User: The target is a DUF2384 domain-containing protein from Alphaproteobacteria.

Target sequence: MPHDPMPEDHASLAEPALRLFFKIATLWSMTEAEQFGALGISSQTTLQHWRTGRMYGFGEDQLQRVSYVLGIYKAINTLLPDPIRADQWIRRPNSAPLFRGRSAIDLIASGSLTDLAAVRHYLDAQLER

Starting binder: MEDEDDERRRRRRRRKALLKFYKAILKEVKRLLKVLKKVRKNGSSSLGNFMYRLLKPIDFFQFRRIAYAEEQEEEDEEEEEED

Predicted starting complex, target first:
């Protein structure tokens, strides 16, 4: 297959998705370490490049992670209409088996895509109740 | 004495900052939705459709948060005018 330099469907989403991620991260009071953990990177330098629109190294894994974070934000706000409670939920200790007394931020920021997806799945299950 | 006035001024500043921030989030949601509409027009992909459905409710939540913050700011201004 010939390589086409035209934008891929997902490449045009990277910068605006990440801009929204940073706004939600601020709303949730995420530290920089928590932010690069959620994005699945290990470097503050990479994070700072992305803040300025230098999207080197942003791939499908990052877009998937941002998609999970946006889904978590949506689910929290659906379950908790009060914006103060919604923004605080991410740090509340949770005794459900997934969390074992930890808060959701511990899983979201762990660096594990599986942990991030598990939080999203947990919230989807709460929406069905 | 001044503790009450200082706390009232701090709450007003926090609400004004929060209002600005909710408006900024709304702007970014609308920007992302514009890109997603374009991606969906050029070709239907499962990720693009998924993200579009995901973002529509977020747009609504931010609009509601802006309205909430504006109502609180108006109430604070009315109290100050009475004083």
């Amino acid at each position: 297959m010939p390589h086409d330099p035209m934008p891929e469907d997902h490449a045009s989403l990277a910068e605006p998705a990440l801009r929204l991620f940073f706004k939600i991260a601020t709303l949730w009071s995420m530290t920089e370490a928590e932010q690069f953990g959620a994005l699945g990177i290990s470097s503050q330098t990479t994070l700072q490049h992305w803040r300025t629109g230098r999207m080197y190294g942003f791939g499908e894994d990052q877009l998937q992670r941002v998609s999970y974070v946006l889904g978590i934000y949506k689910a929290i706000n659906t379950l908790l209409p009060d914006p103060i409670r919604a923004d605080q939920w991410i740090r509340r200790p949770n005794s459900a088996p997934l969390f074992r007394g930890r808060s959701a931020i511990d899983l979201i920021a762990s660096g594990s895509l599986t942990d991030l997806a598990a939080v999203r799945h947990y919230l989807d299950a709460q929406l069905e109740r | 004495m001044e503790d009450e006035d200082d706390e009232r001024r701090r709450r007003r500043r926090r609400r004004k900052a929060l209002l600005k921030f909710y408006k900024a989030i709304l702007k970014e949601v609308k920007r992302l939705l514009k890109v997603l509409k374009k991606v969906r027009k050029n070709g239907s992909s499962s990720l693009g459709n998924f993200m579009y459905r995901l973002l529509k409710p977020i747009d609504f939540f931010q609009f509601r948060r802006i309205a909430y913050a504006e109502e609180q700011e108006e109430e604070d201004e009315e109290e100050e005018e009475e004083d």

Advisor: All structures and binding effects here are computed rather than measured, and could be mistaken.

User: Is the L32F variant a predicted improvement over the starting binder?

Advisor: No, it's on par. The binder's Leu32, in its first helix, rests on the target's Pro16 and Ala17. Phenylalanine keeps both and reaches Leu13, so the nonpolar patch seems to accept a ring without rewarding it here. The starting design remains the incumbent.

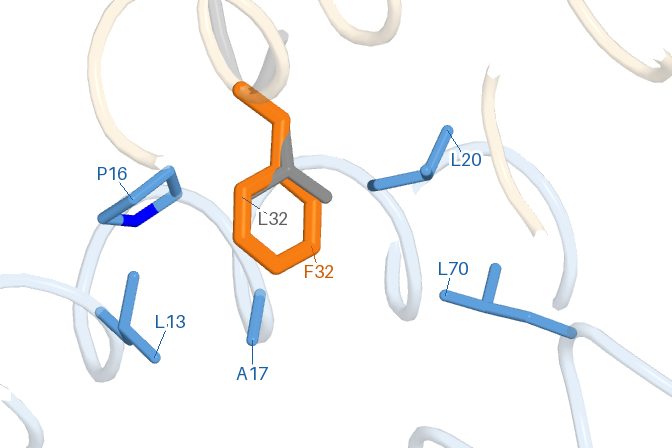
L32F, with the old side chain in gray, the new one in orange, and target residues including Leu13, Pro16 and Ala17 in blue. Here and below, any dashes link polar atoms that lie close in one sampled model; some don't hold up in repeat predictions, and the text doesn't count them.

User: Is V39I bad news for predicted binding?

Advisor: Yes, it's bad news, so the binder keeps Val39. Valine and isoleucine both lie against the target's Asp9 and Leu13. The extra carbon finds no new partner, but the contacts don't explain the loss.

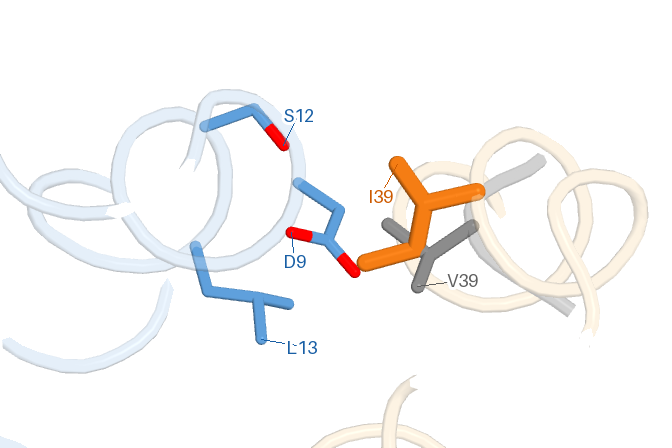
V39I beside the target's Asp9, Ser12 and Leu13.

User: Verdict on F21W/V39Y?

Advisor: Detrimental, by prediction, and neither swap stays. The binder's Trp21 retains phenylalanine's contacts with the target's Lys23, Thr26 and Leu27, adding a hydrogen bond to the Lys23 backbone. Binder Tyr39 keeps target Leu13 but trades Asp9 for Glu8. Either larger side chain could be an awkward fit.

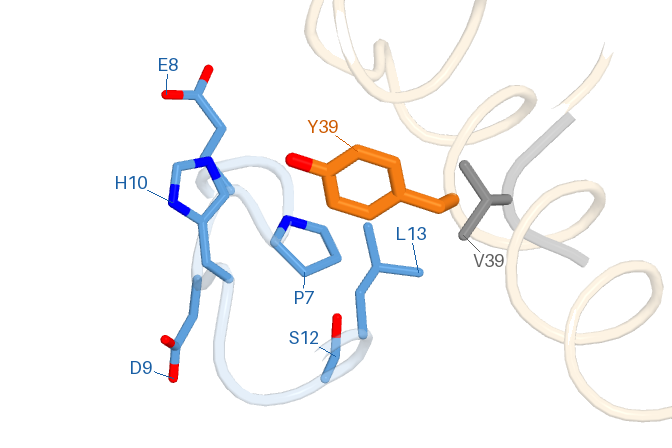
V39Y near the target's Glu8, Asp9 and Leu13.

User: Is the F21L variant's predicted binding stronger or weaker?

Advisor: Stronger, and it becomes the incumbent. Leucine covers the same target residues as the ring did: Lys23, Thr26 and Leu27. A smaller hydrophobic side chain may settle more easily against this helix, though the unchanged partners leave that uncertain.

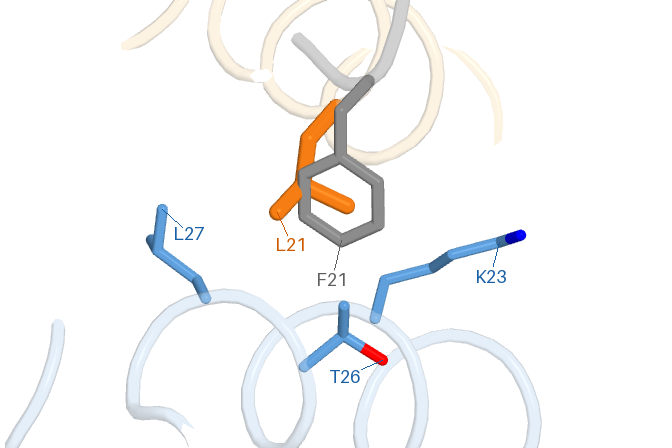
F21L against the target's Lys23, Thr26 and Leu27.

User: Is R31S expected to improve on the incumbent?

Advisor: No, it's level, and isn't adopted. The binder's Arg31 sits near the target's Arg19, positive beside positive. Serine replaces that pairing with a hydrogen bond, which sounds helpful, but the repulsion may cost little if water screens the charges.

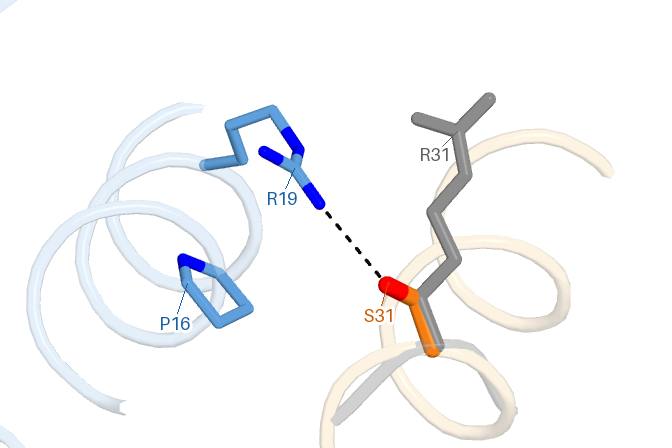
R31S near the target's Pro16 and Arg19.

User: Does E28L/F61A spell trouble for modelled binding?

Advisor: Yes, serious trouble, and both swaps are dropped. The binder's Glu28 forms a salt bridge with the target's Arg19. Leucine touches Arg19, Leu20 and Lys23 but cannot pair charges. In the binder's second helix, Phe61 leans on target Thr78, while alanine makes no lasting contact.

The binder's Gln62 also loses its hydrogen bond to target Tyr73, and its Arg65 loses a salt bridge to Asp87. With both helices affected, neither swap can be singled out.

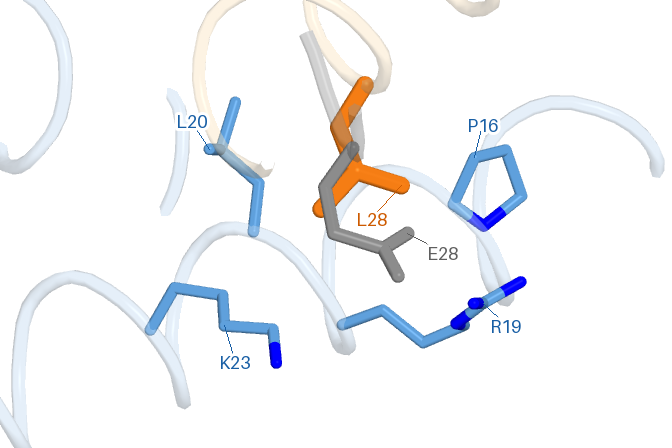
E28L beside the target's Arg19, Leu20 and Lys23.

User: What's the verdict on I58V?

Advisor: Neutral in the predictions, so the binder keeps Ile58. It spans the target's Leu70, Tyr73 and Lys74, whereas the shorter valine reaches only Lys74. The binder's Leu55 picks up Leu70, which may compensate.

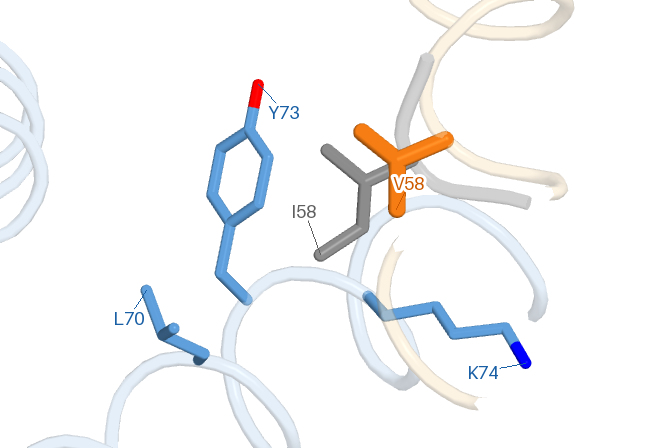
I58V facing the target's Leu70, Tyr73 and Lys74.

User: Stronger or weaker predicted binding for I25M/L36M?

Advisor: Weaker, and the pair is discarded. The binder's Ile25 touches the target's Lys23 and Leu27, and methionine extends to Leu20 and Tyr73 too. At binder position 36, both side chains meet target Leu13. Holding flexible methionines in place might cost more than the added reach earns, but either swap could be responsible.

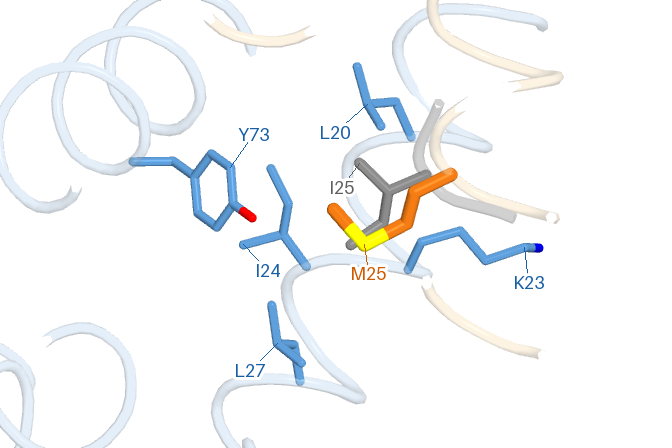
I25M among the target's Leu20, Lys23, Leu27 and Tyr73.

User: Is V35N a predicted step up from the incumbent?

Advisor: No, it's a step backward, so the binder's Val35 stays. Valine packs against the target's Ser12 and Leu13, while asparagine offers a hydrogen bond to the Ser12 backbone instead. An amide must shed water to make that bond, which probably doesn't repay the lost nonpolar contact.

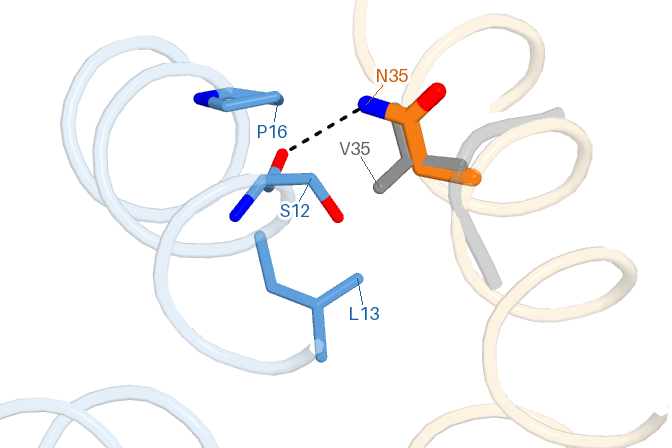
V35N beside the target's Ser12, Leu13 and Pro16.

User: Is L47E expected to hurt binding?

Advisor: Yes, and it's left behind. The binder's Leu47, early in the second helix, contacts the target's His10 and Leu63, and glutamate retains only Leu63. A negative charge likely sits poorly against that leucine and near target Glu60. Farther away, binder Arg65 loses its hold on target Pro83 and Asp87.

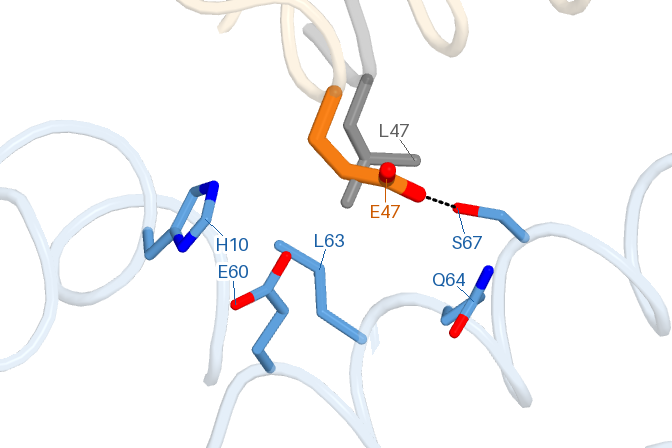
L47E near the target's His10, Glu60 and Leu63.

User: Your verdict on R31Y?

Advisor: Predicted to be neutral, leaving the incumbent unchanged. Tyrosine removes the positive charge near the target's Arg19 and lies against its Pro16. Since serine also changes little, this binder position appears to contribute little either way.

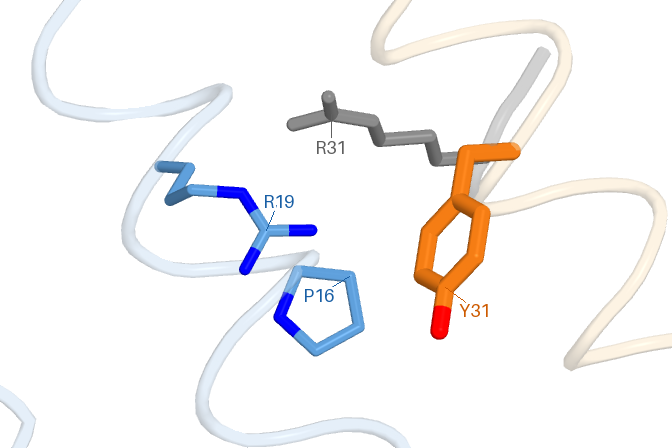
R31Y next to the target's Pro16 and Arg19.

User: Does I25V make modelled binding stronger or weaker?

Advisor: Neither; about equal, so the binder keeps Ile25. Valine holds on to the target's Lys23, gives up Leu27, and meets Ile24 and Tyr73. One set of nonpolar contacts seems to stand in for another.

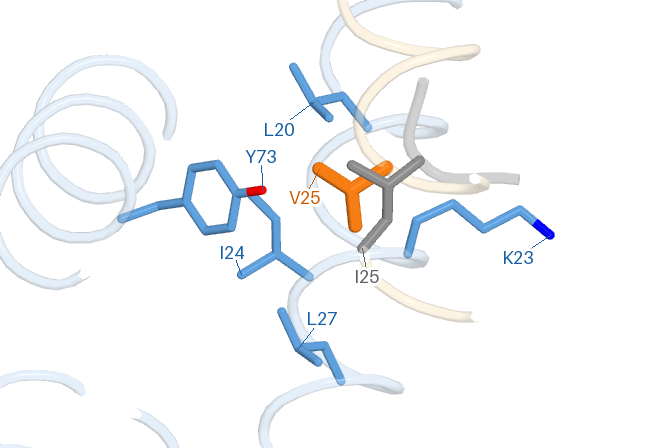
I25V among the target's Lys23, Ile24, Leu27 and Tyr73.

User: Does I58L beat the incumbent in the predictions?

Advisor: No, it's a tie, and isn't carried forward. Leucine keeps isoleucine's contacts with the target's Tyr73 and Lys74 but releases Leu70, which the binder's Leu55 again takes up. This spot appears tolerant of different branched hydrophobic shapes.

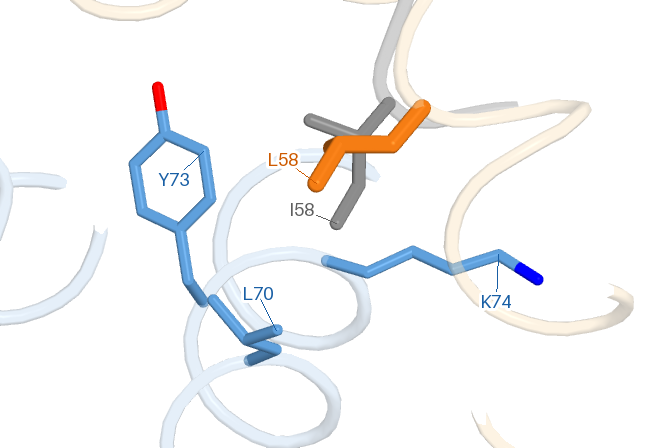
I58L facing the target's Leu70, Tyr73 and Lys74.

User: Is F61I bad news for computed binding?

Advisor: No, it's good news, and it joins F21L in the incumbent. The binder's Phe61 rests on the target's Thr78, while isoleucine sits against Lys74 and Asn77. Even polar residues offer carbon surfaces, and the compact branched side chain may fit these better.

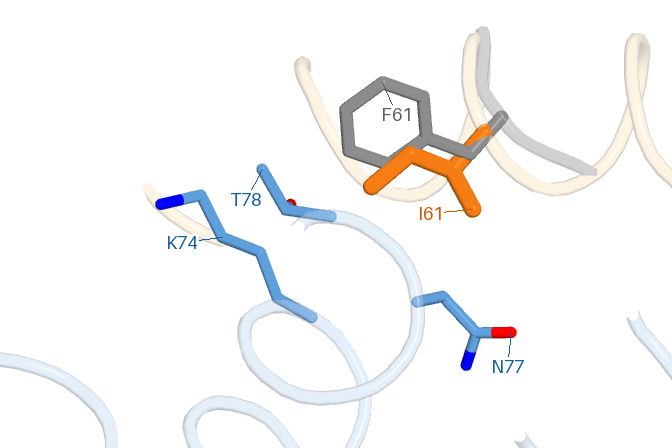
F61I beside the target's Lys74, Asn77 and Thr78.

User: And the verdict on R12I?

Advisor: Neutral, as modelled, so the binder keeps Arg12. Neither side chain holds a steady contact with the target, which probably explains why exchanging a charge for a hydrophobic group matters so little.

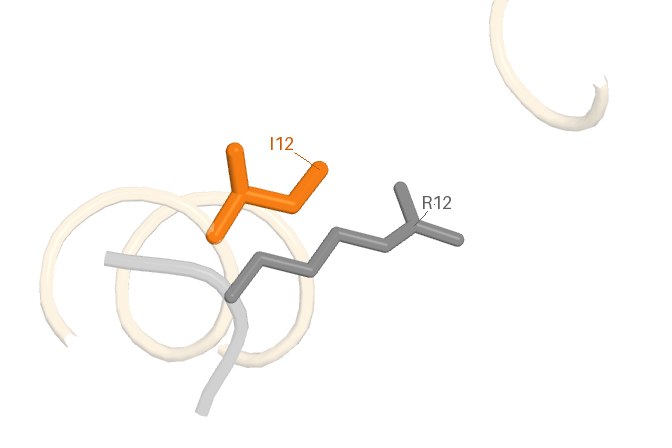
R12I, with no target residue near enough to be drawn.

User: Is R31Q/R65D predicted to bind more strongly or more weakly?

Advisor: More weakly, and neither swap is kept. The binder's Gln31 only grazes the target's Arg19, which arginine lay against. The binder's Arg65 hydrogen-bonds to target Tyr73 and Asn77, rests on Pro83 and forms a salt bridge with Asp87. Aspartate, short and negative like Asp87, loses all of this. Given the tolerance at position 31, R65D is the likelier cause, though it isn't tested alone.

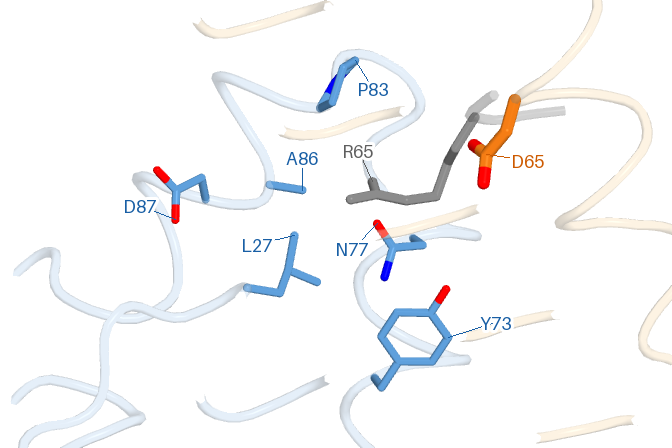
R65D near the target's Tyr73, Asn77, Pro83 and Asp87.

User: Is L32F/M51I a predicted improvement over the incumbent?

Advisor: Yes, an improvement, and both swaps enter the incumbent. The binder's Phe32 again adds the target's Leu13 to Pro16 and Ala17, while its Val35 and Val39 let go of Leu13. Binder Ile51 meets target Leu63 and Ser67 just as methionine did, perhaps more rigidly. L32F alone is neutral in the starting design, but the binder has since changed, so the gain could come from either swap or both.

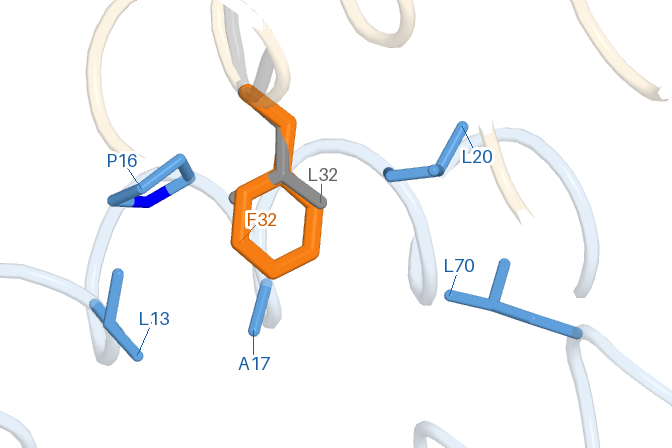
L32F against the target's Leu13, Pro16 and Ala17.

User: Would Y22K/L54T be expected to harm binding?

Advisor: Yes, severely, so the incumbent stands. The binder's Tyr22 touches the target's Leu27 and Pro83 and hydrogen-bonds to Asp87. Lysine keeps the packing and adds Tyr73, but bonds to Asn77 instead.

The binder's Leu54 nestles against target Leu70, Gly71 and Lys74. Threonine ends up by Ser67 and Tyr68, with a backbone hydrogen bond to Arg120, and the whole binder shifts. Losing leucine's nonpolar cover over the glycine could unseat it, but so could losing the tyrosine.

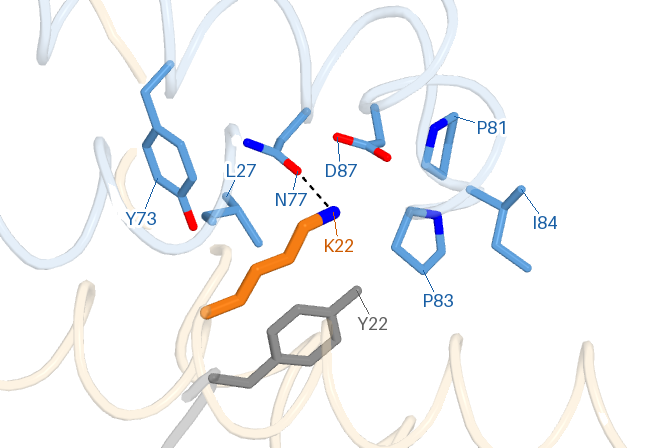
Y22K among the target's Leu27, Asn77, Pro83 and Asp87.

User: Verdict on I61Q?

Advisor: Highly detrimental in the predictions, so the binder keeps Ile61. Isoleucine packs against the target's Lys74 and Asn77, whereas glutamine finds no stable partner. The binder shifts, and its Tyr22 loses the hydrogen bond to target Asp87. Despite its polar neighbors, position 61 seems to need a hydrophobic side chain.

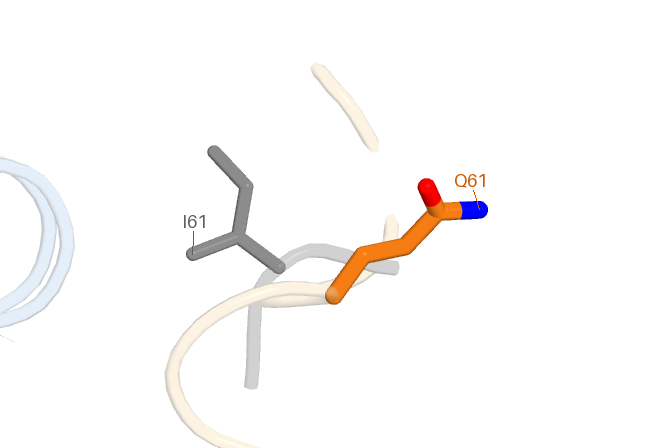
I61Q, with the old binder overlaid on the new pose and no target residue near enough to be drawn.

User: Which design comes out best overall?

Advisor: The one carrying F21L/L32F/M51I/F61I, which is predicted to bind far better than the start.

Its sequence is: MEDEDDERRRRRRRRKALLKLYKAILKEVKRFLKVLKKVRKNGSSSLGNFIYRLLKPIDFIQFRRIAYAEEQEEEDEEEEEED

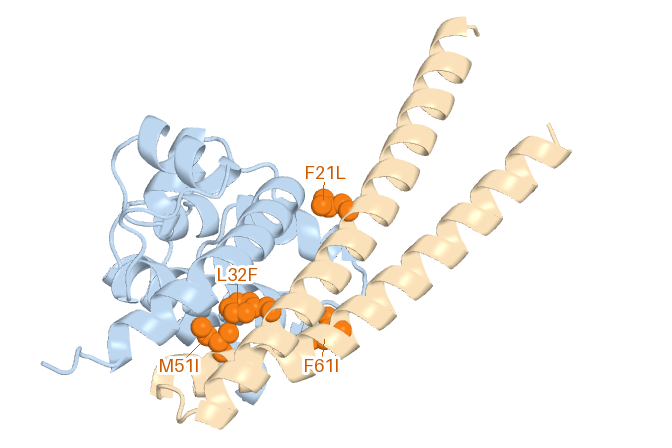
The final complex, with the target in pale blue, the binder in pale orange, and side chains that differ from the start as orange spheres.

User: What does this target want from a binder?

Advisor: The predictions favor mostly branched hydrophobic side chains along two helices. The clearest gains come from binder Leu21, against the target's Lys23, Thr26 and Leu27, and binder Ile61, against its Lys74 and Asn77. Both outperform phenylalanine. Binder Phe32 and Ile51 are favored together, covering the target's Leu13 to Ala17 patch and its Leu63 and Ser67. Positions 35 and 47 do better nonpolar, and 39 prefers valine to isoleucine.

The binder's Glu28 pairs with target Arg19, its Tyr22 and Arg65 bond to Asp87, and its Leu54 covers Gly71. These look worth preserving, although each is changed only alongside another swap. Binder position 25 tolerates valine, 58 accepts valine or leucine, and 12 and 31 appear forgiving.

The predictions argue against polar or charged replacements at binder positions 35, 47 and 61, and against assuming that extra bulk or a new hydrogen bond will help.